Interviewer: The target is an HNH domain-containing protein from Clostridiaceae: MPIYRICTECGKRVLAGTLCSCEDKRRKEKYREYKHRRLQDKEERLRQRFYSNSTWLNLSEVIKKHYLGLCVLCWKQGLEEENQFTHHIETVKDRPDLRLREDNLIPLCDCCHKKVHRKMEMSYKDKVEIQNTLKNLIHEFNKEFYK

The starting antibody Fv, numbered sequentially along each chain, is: VH: QVQLQESGPGLVKPSETLSLTCTVSGGSVDSDEYFWGWIRQPPGKGLEWIGSIIGSILPFYNPSLKSRVTISVDTSKNQFSLKMNSMTAADTAVYYCARQKRVEVDRRRPLYRNVFDYWGQGTLVTVSS VL: QSALTQPPSVSGAPGQRVAISCTGSSANIGPNSYVHWYQQLPRTAPKLLIYGGSNRPSGVPDRFSGSQSGTSASLVITGLQPEDEADYFCQSLDRSQKALVFGTGTKVTVL

Here is the predicted structure of the unmutated complex.
Amino acid sequence: MPIYRICTECGKRVLAGTLCSCEDKRRKEKYREYKHRRLQDKEERLRQRFYSNSTWLNLSEVIKKHYLGLCVLCWKQGLEEENQFTHHIETVKDRPDLRLREDNLIPLCDCCHKKVHRKMEMSYKDKVEIQNTLKNLIHEFNKEFYK
Amino acid sequence: QVQLQESGPGLVKPSETLSLTCTVSGGSVDSDEYFWGWIRQPPGKGLEWIGSIIGSILPFYNPSLKSRVTISVDTSKNQFSLKMNSMTAADTAVYYCARQKRVEVDRRRPLYRNVFDYWGQGTLVTVSS
Amino acid sequence: QSALTQPPSVSGAPGQRVAISCTGSSANIGPNSYVHWYQQLPRTAPKLLIYGGSNRPSGVPDRFSGSQSGTSASLVITGLQPEDEADYFCQSLDRSQKALVFGTGTKVTVL
């Protein structure tokens, strides 16, 4: 004699040990949601792997030396402050094709790096404006020191 | 020819916020070539740098005033502005806006520093009950 | 509490030489901290007079000259003219405060 249960989604009578079509649809929807969240986690892990990669670390040091060890924003103000970070003008998330491009990289001290990040997070308009400013700054530095 | 003009109230009550605007003509406030700055001068006294902004987005402030100063830009009106909170009688001064230009100061090693090359006429702000 | 100190006043007769000192510290005057000078005529905005210690902008007469050495700078006016009666301010970048600083100001009186 088969045993039946009541589906919690639709109330239909179903064979014990099997799924109702409603339950199967819900399970598939939950799996799609899980898969989407897992892809977002994968993107974060790939970003973390990029920043720890020796190719990036070597390039970052080359960039810092190219700018004479200086924070470029402090240099614009007339200050000689040591750079601490090589900042991506266009982010690795938005423009992965530019992640190793020298014209997308600007060395900054800790204070200026935080100031830039805070402004980039305020709005899309502010992000674009600061990206343009940073691009103009590296162009000005290179024009001044390299022909 | 670049010209700068300050505008705003001449009288502010103690504890209130000063709001001044500088209108730029003959140039763009959005230019990344220049800093745009605010300087004040108490009557019969010297000059004090308040702060400057570059790229319409990146402000730099005098550390003594930083906690109560905001400088911003309105590119659509070609203007930049000063807000200073918690005004006191000690803040009574002529307020100037000015442009900062990078100039070469040492040709032997390429070295540039910023100077204030264009100034507004100034506007007196009195803080009084 | 200005970081740059100037004498409050100096005076001279027409044609004489006057000198204005600007005294600072290693944080604000030195090899990386150049002194600029501004002239402020009565009831007007300041005007750039000397930059980078000794450079004159276009339109500034050659009777104005500047120098700096150690932690001090000097503005010299030779052949003093009545129109030189003004307030004079030195200015530099203070590297410890990360702030632009002005001197206490010097009134030049032409006798």

Designer: All structures and outcomes here come from computational predictions of the interface, not measurements.

Interviewer: How do heavy F35W, heavy I57V and light R95T alter recognition of the target?

Designer: Predicted recognition worsens sharply. In the starting design, heavy F35 in CDR-H1 rests against target K76 and Q77, heavy I57 in CDR-H2 against target K119, D126, E129 and I130, and light R95 in CDR-L3 pairs with target E80. Threonine gives up that charge pair, but no reliable pose emerges to show which replacement matters.

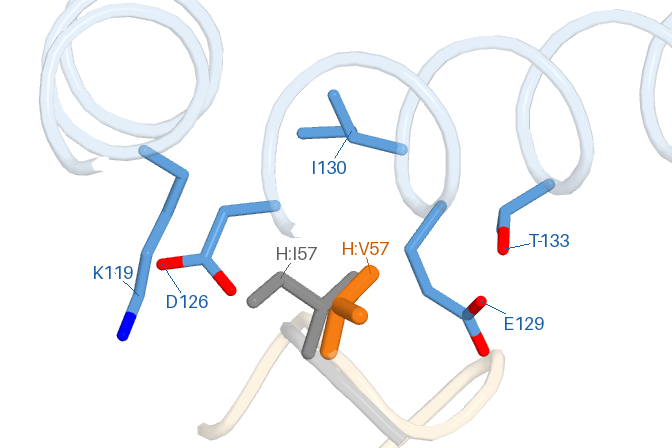
Heavy I57V overlaid on the earlier pose near target K119, D126, E129 and I130, with the old side chain gray, the new orange and the target blue. In every panel, a dashed line is a polar contact in that particular model; the text follows the consensus of the predictions, so the two can differ.

Interviewer: Do heavy P110A and light L93V undermine what the starting design does well?

Designer: Yes, severely, according to the prediction. Heavy P110 in CDR-H3 only grazes the target, while light L93 in CDR-L3 covers the target loop at G78 and L79. Valine may be too short, or alanine may loosen CDR-H3; the complex is too uncertain to tell.

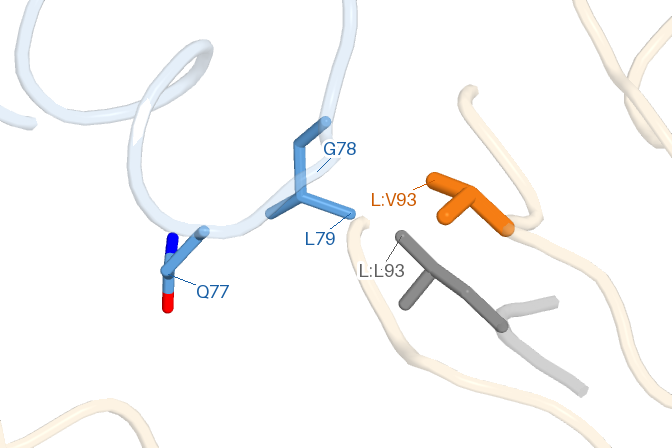
Light L93V beside target Q77, G78 and L79.

Interviewer: What would you anticipate from heavy D32N with light R95K?

Designer: A predicted improvement, making this the best design so far. In CDR-H1, heavy N32 keeps the hydrogen bond to target T133 but loses the one to N136. Light K95 preserves the salt bridge to target E80 and also leans against L79. That added packing may help, though the replacements come together.

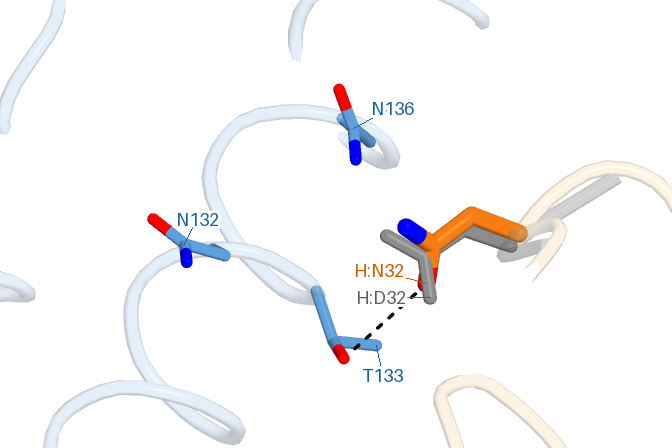
Heavy D32N beside target N132, T133 and N136.

Interviewer: What do heavy R113E, light L93Y and light K98R do to recognition?

Designer: It becomes much worse in the model, with no dependable pose. Heavy R113 in CDR-H3 normally bonds to the backbone of target G78 and pairs with E80, which glutamate would probably repel. Tyrosine also adds bulk by target L79, while arginine at light 98 in CDR-L3 retains the charge that pairs with target E81.

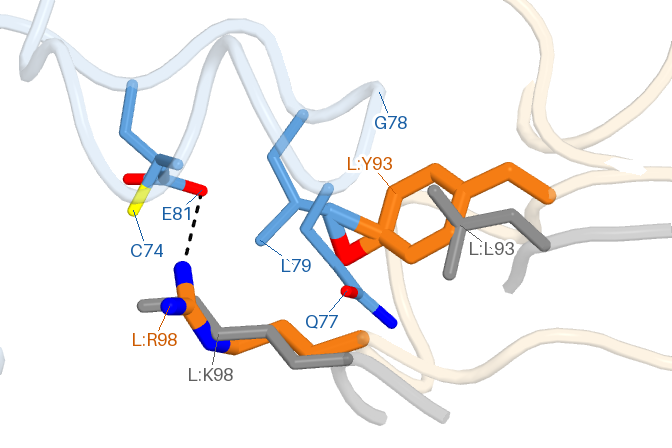
Light L93Y and K98R near target G78, L79 and E81.

Interviewer: Do heavy E33D and light L100K undermine the best design so far?

Designer: Yes, the predicted loss is large. Light L100 in CDR-L3 has no lasting contact, whereas lysine forms a salt bridge with target E80. However, the antibody sits differently, and heavy 33 in CDR-H1 brushes target K65 instead of K76. A new charge pair need not help when the whole pose changes.

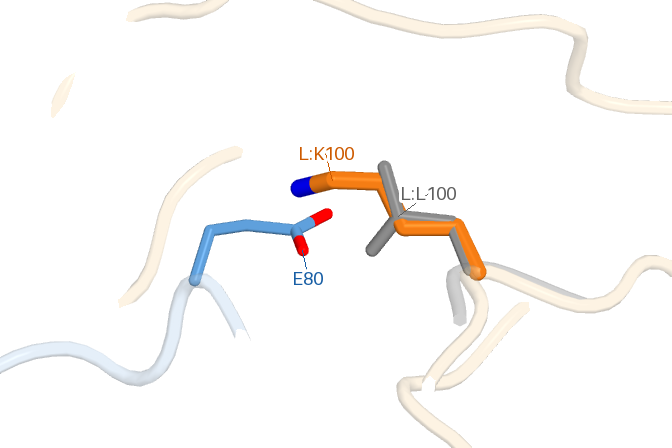
Light L100K and target E80, with the old binder overlaid on the new pose.

Interviewer: What would you expect from heavy I57E, E104L and Y112R?

Designer: Better predicted binding, so all three carry forward. In CDR-H3, heavy R112 turns tyrosine's packing against target E144 into a salt bridge, a plausible source of the gain. Heavy E57 adds a backbone hydrogen bond with target K119, although its charge sits awkwardly near D126 and E129. Heavy 104, also in CDR-H3, makes no steady contact either way.

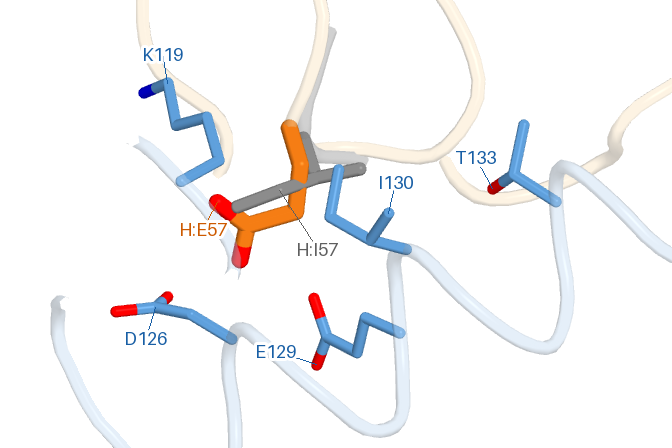
Heavy I57E among target K119, D126, E129 and I130.

Interviewer: How does recognition respond to heavy F60Y, heavy R102D and light L93E?

Designer: It is predicted to worsen greatly, and the pose is unresolved. Heavy R102 in CDR-H3 pairs with target E140 and E144, so aspartate would put acid against acid. Tyrosine adds a hydroxyl where heavy F60 in CDR-H2 meets target L73, Q77 and K115, and glutamate puts charge by target L79. Any could contribute.

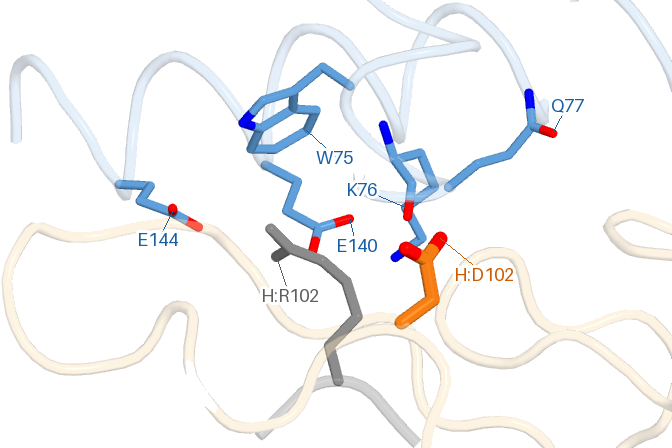
Heavy R102D overlaid on the earlier pose near target W75, K76, E140 and E144.

Interviewer: Do heavy N32Q, F60L and R102Y undermine the best design so far?

Designer: Yes, heavily, with no trustworthy pose predicted. Glutamine lengthens a side chain that already reaches target T133, leucine removes the ring against target L73, and tyrosine cannot form arginine's salt bridges to target E140 and E144. Their separate costs are unknown.

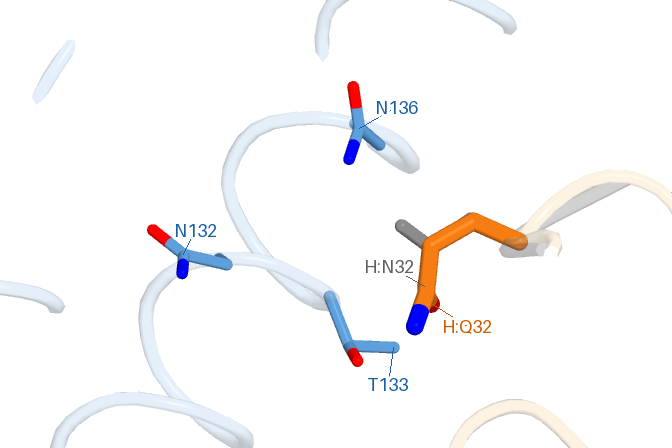
Heavy N32Q overlaid on the earlier pose near target N132, T133 and N136.

Interviewer: And your expectation for heavy E57I, R102Q and R112Y?

Designer: A steep predicted decline. Heavy 57 and 112 regain their original residues, with Y112 now hydrogen bonding to target E140. Heavy Q102 merely rests against target K76, so neither 102 nor 112 offers a salt bridge. Heavy R113 and light K95 also lose target E80, and heavy N114 loses the K76 backbone. Removing positive charge may unsettle the wider interface.

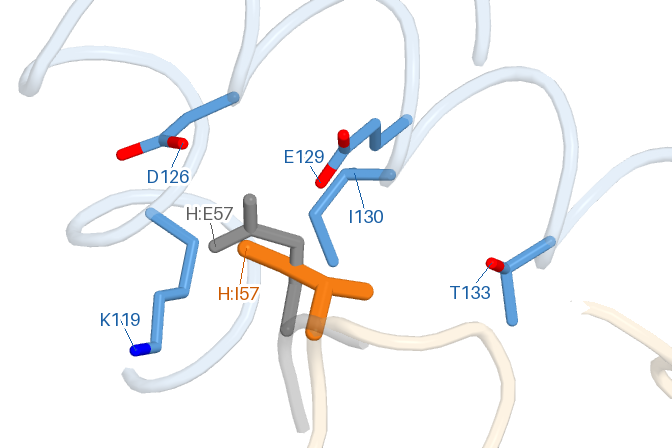
Heavy E57I among target K119, D126, E129 and I130.

Interviewer: How do heavy E33D, R102Q and P110Y affect recognition?

Designer: Modelled recognition is far worse. Heavy Q102 hydrogen bonds to target K76 and heavy Y110 lies against target E144 and F145. But the salt bridges from heavy 102 disappear, and heavy D33 loses the backbone hydrogen bond that E33 makes with target K76. The new contacts apparently do not compensate.

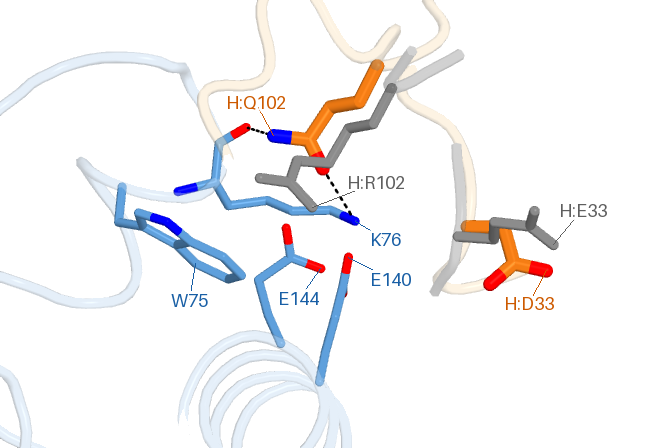
Heavy R102Q and E33D near target W75, K76, E140 and E144.

Interviewer: Do heavy N32D and P59T undermine the best design so far?

Designer: Yes, by a wide predicted margin. Heavy D32 hydrogen bonds to target N136 instead of T133, and heavy T59 in CDR-H2 keeps proline's backbone bond with target K115. Farther away, heavy L111 settles against target W75 and G78, while heavy R113 and light K95 both lose target E80. Those losses may matter, but the local contacts do not explain them.

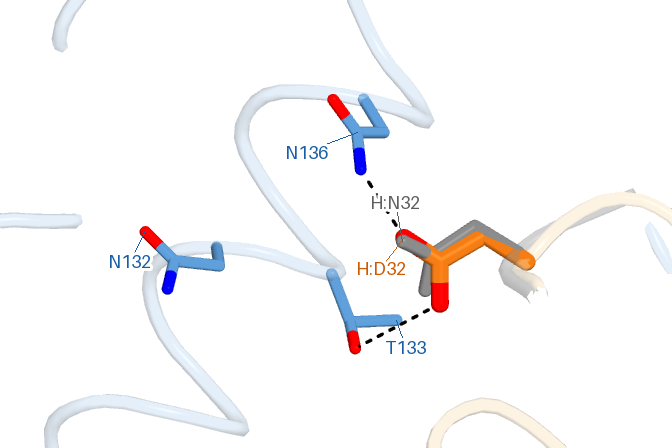
Heavy N32D beside target N132, T133 and N136.

Interviewer: What would you anticipate from heavy N32D, heavy P110Q and light L100N?

Designer: An improvement in predicted binding, and this becomes the best design so far. Heavy D32 now hydrogen bonds to both target T133 and N136. Heavy Q110 only skims target E144, light N100 has no stable contact, and heavy R102 stops packing against target K76. Since N32D also appears in the previous design, its value seems to depend on the accompanying replacements.

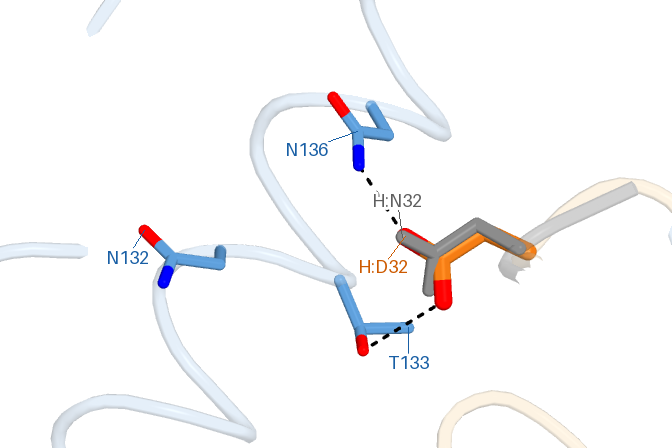
Heavy N32D with target N132, T133 and N136.

Interviewer: How do heavy F60S and light L93M change recognition?

Designer: The prediction is much worse, with no settled pose. Serine removes the ring lying against target L73, Q77 and K115, probably leaving a gap. Methionine remains hydrophobic, but may cover target G78 and L79 less snugly than leucine.

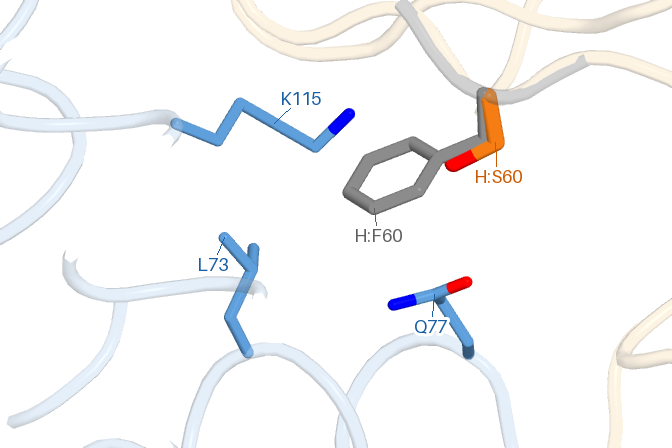
Heavy F60S overlaid on the earlier pose near target L73, Q77 and K115.

Interviewer: Do heavy R112L and light L93Y undermine the best design so far?

Designer: Yes, strongly, and the model cannot place the antibody reliably. Leucine cannot keep the salt bridge to target E144, and tyrosine may crowd G78 and L79. Every design changing light L93 fares badly, though always with other replacements present.

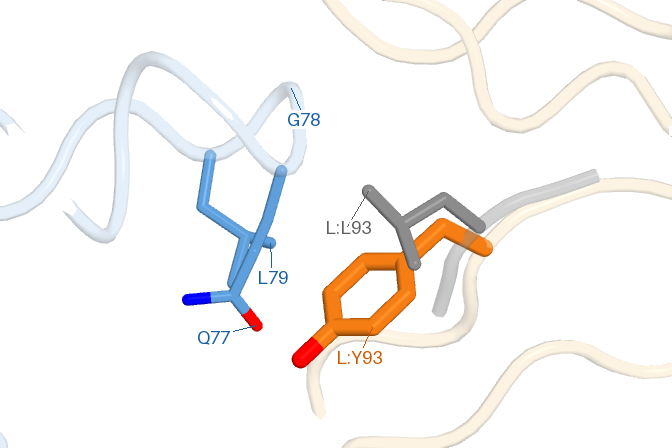
Light L93Y overlaid on the earlier pose near target Q77, G78 and L79.

Interviewer: What would you expect from heavy D32T, E33S and P59Y?

Designer: Essentially no predicted change, so the best design so far stands. Heavy T32 still packs against target T133 and N136 without hydrogen bonding to them, and heavy S33 loses the backbone bond with target K76. Heavy Y59 preserves proline's contacts with target K115 and K119, while heavy E57 gains a salt bridge to K119 that may offset the losses.

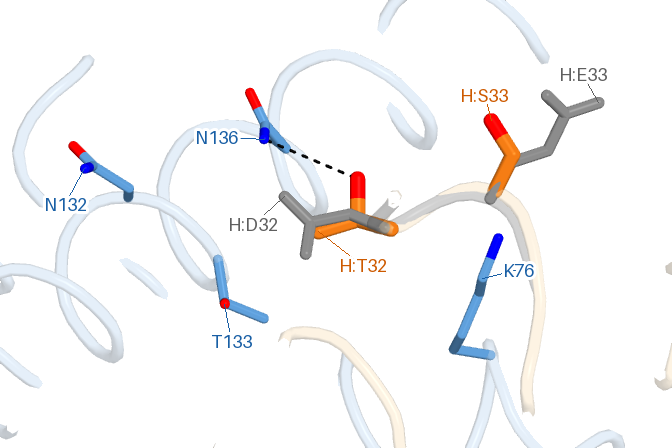
Heavy D32T and E33S near target K76, T133 and N136.

Interviewer: How do heavy P59I, F60S and R102F alter recognition?

Designer: Predicted recognition drops sharply. Heavy I59 and S60 only graze target K115 and Q77, respectively. Heavy F102 lies against target W75 and K76 but cannot pair with E144. Heavy E57 gains the salt bridge to target K119, yet heavy D32, heavy S56 and light K98 lose contacts with target K76, E129 and E81. The interface appears to loosen broadly.

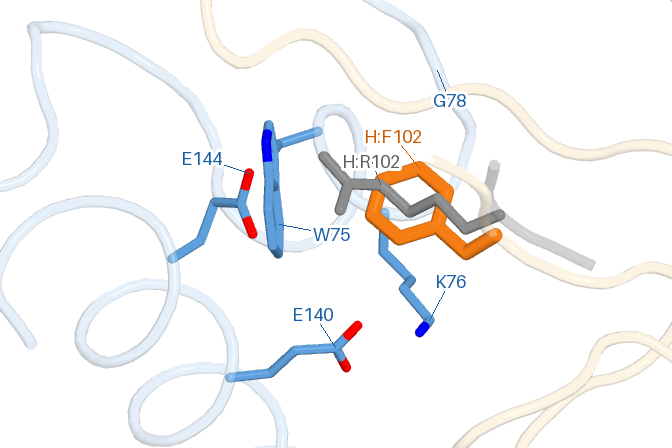
Heavy R102F near target W75, K76, E140 and E144.

Interviewer: Which design is best overall?

Designer: The one completed by heavy N32D, heavy P110Q and light L100N, with a confident pose and far better predicted binding than the start. It carries heavy I57E, E104L, P110Q and Y112R, plus light R95K and L100N, with heavy 32 back to aspartate.

Its sequence is: VH: QVQLQESGPGLVKPSETLSLTCTVSGGSVDSDEYFWGWIRQPPGKGLEWIGSIIGSELPFYNPSLKSRVTISVDTSKNQFSLKMNSMTAADTAVYYCARQKRVLVDRRRQLRRNVFDYWGQGTLVTVSS VL: QSALTQPPSVSGAPGQRVAISCTGSSANIGPNSYVHWYQQLPRTAPKLLIYGGSNRPSGVPDRFSGSQSGTSASLVITGLQPEDEADYFCQSLDKSQKANVFGTGTKVTVL

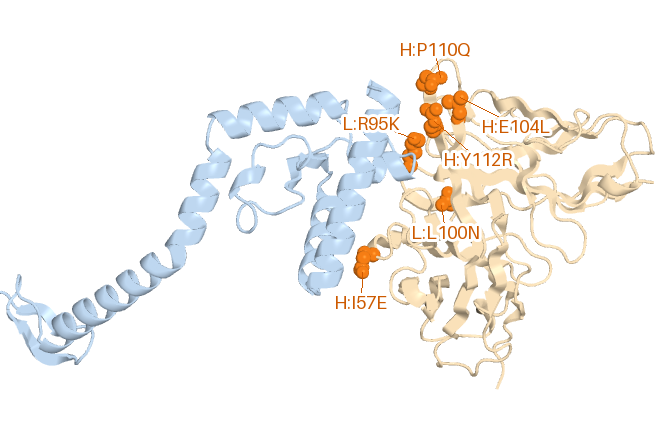
The final complex, with the target pale blue, the binder pale orange and side chains differing from the start as orange spheres.

Interviewer: What does this target want from a binder?

Designer: The predictions favor positive side chains facing its acidic patches: heavy R102 and R112 at target E144, heavy R113 and light K95 at target E80, and light K98 at target E81. They also favor hydrophobic cover, with heavy L58 and F60 around target L73 and K115, heavy F35 at target K76 and Q77, and light L93 over target G78 and L79. A short polar residue suits heavy 32, facing target T133 and N136, while heavy 59 can hold proline or tyrosine.

They argue against removing or reversing those positive charges, or reshaping heavy F60 and light L93. Because replacements always come in groups, these preferences are inferences rather than isolated effects.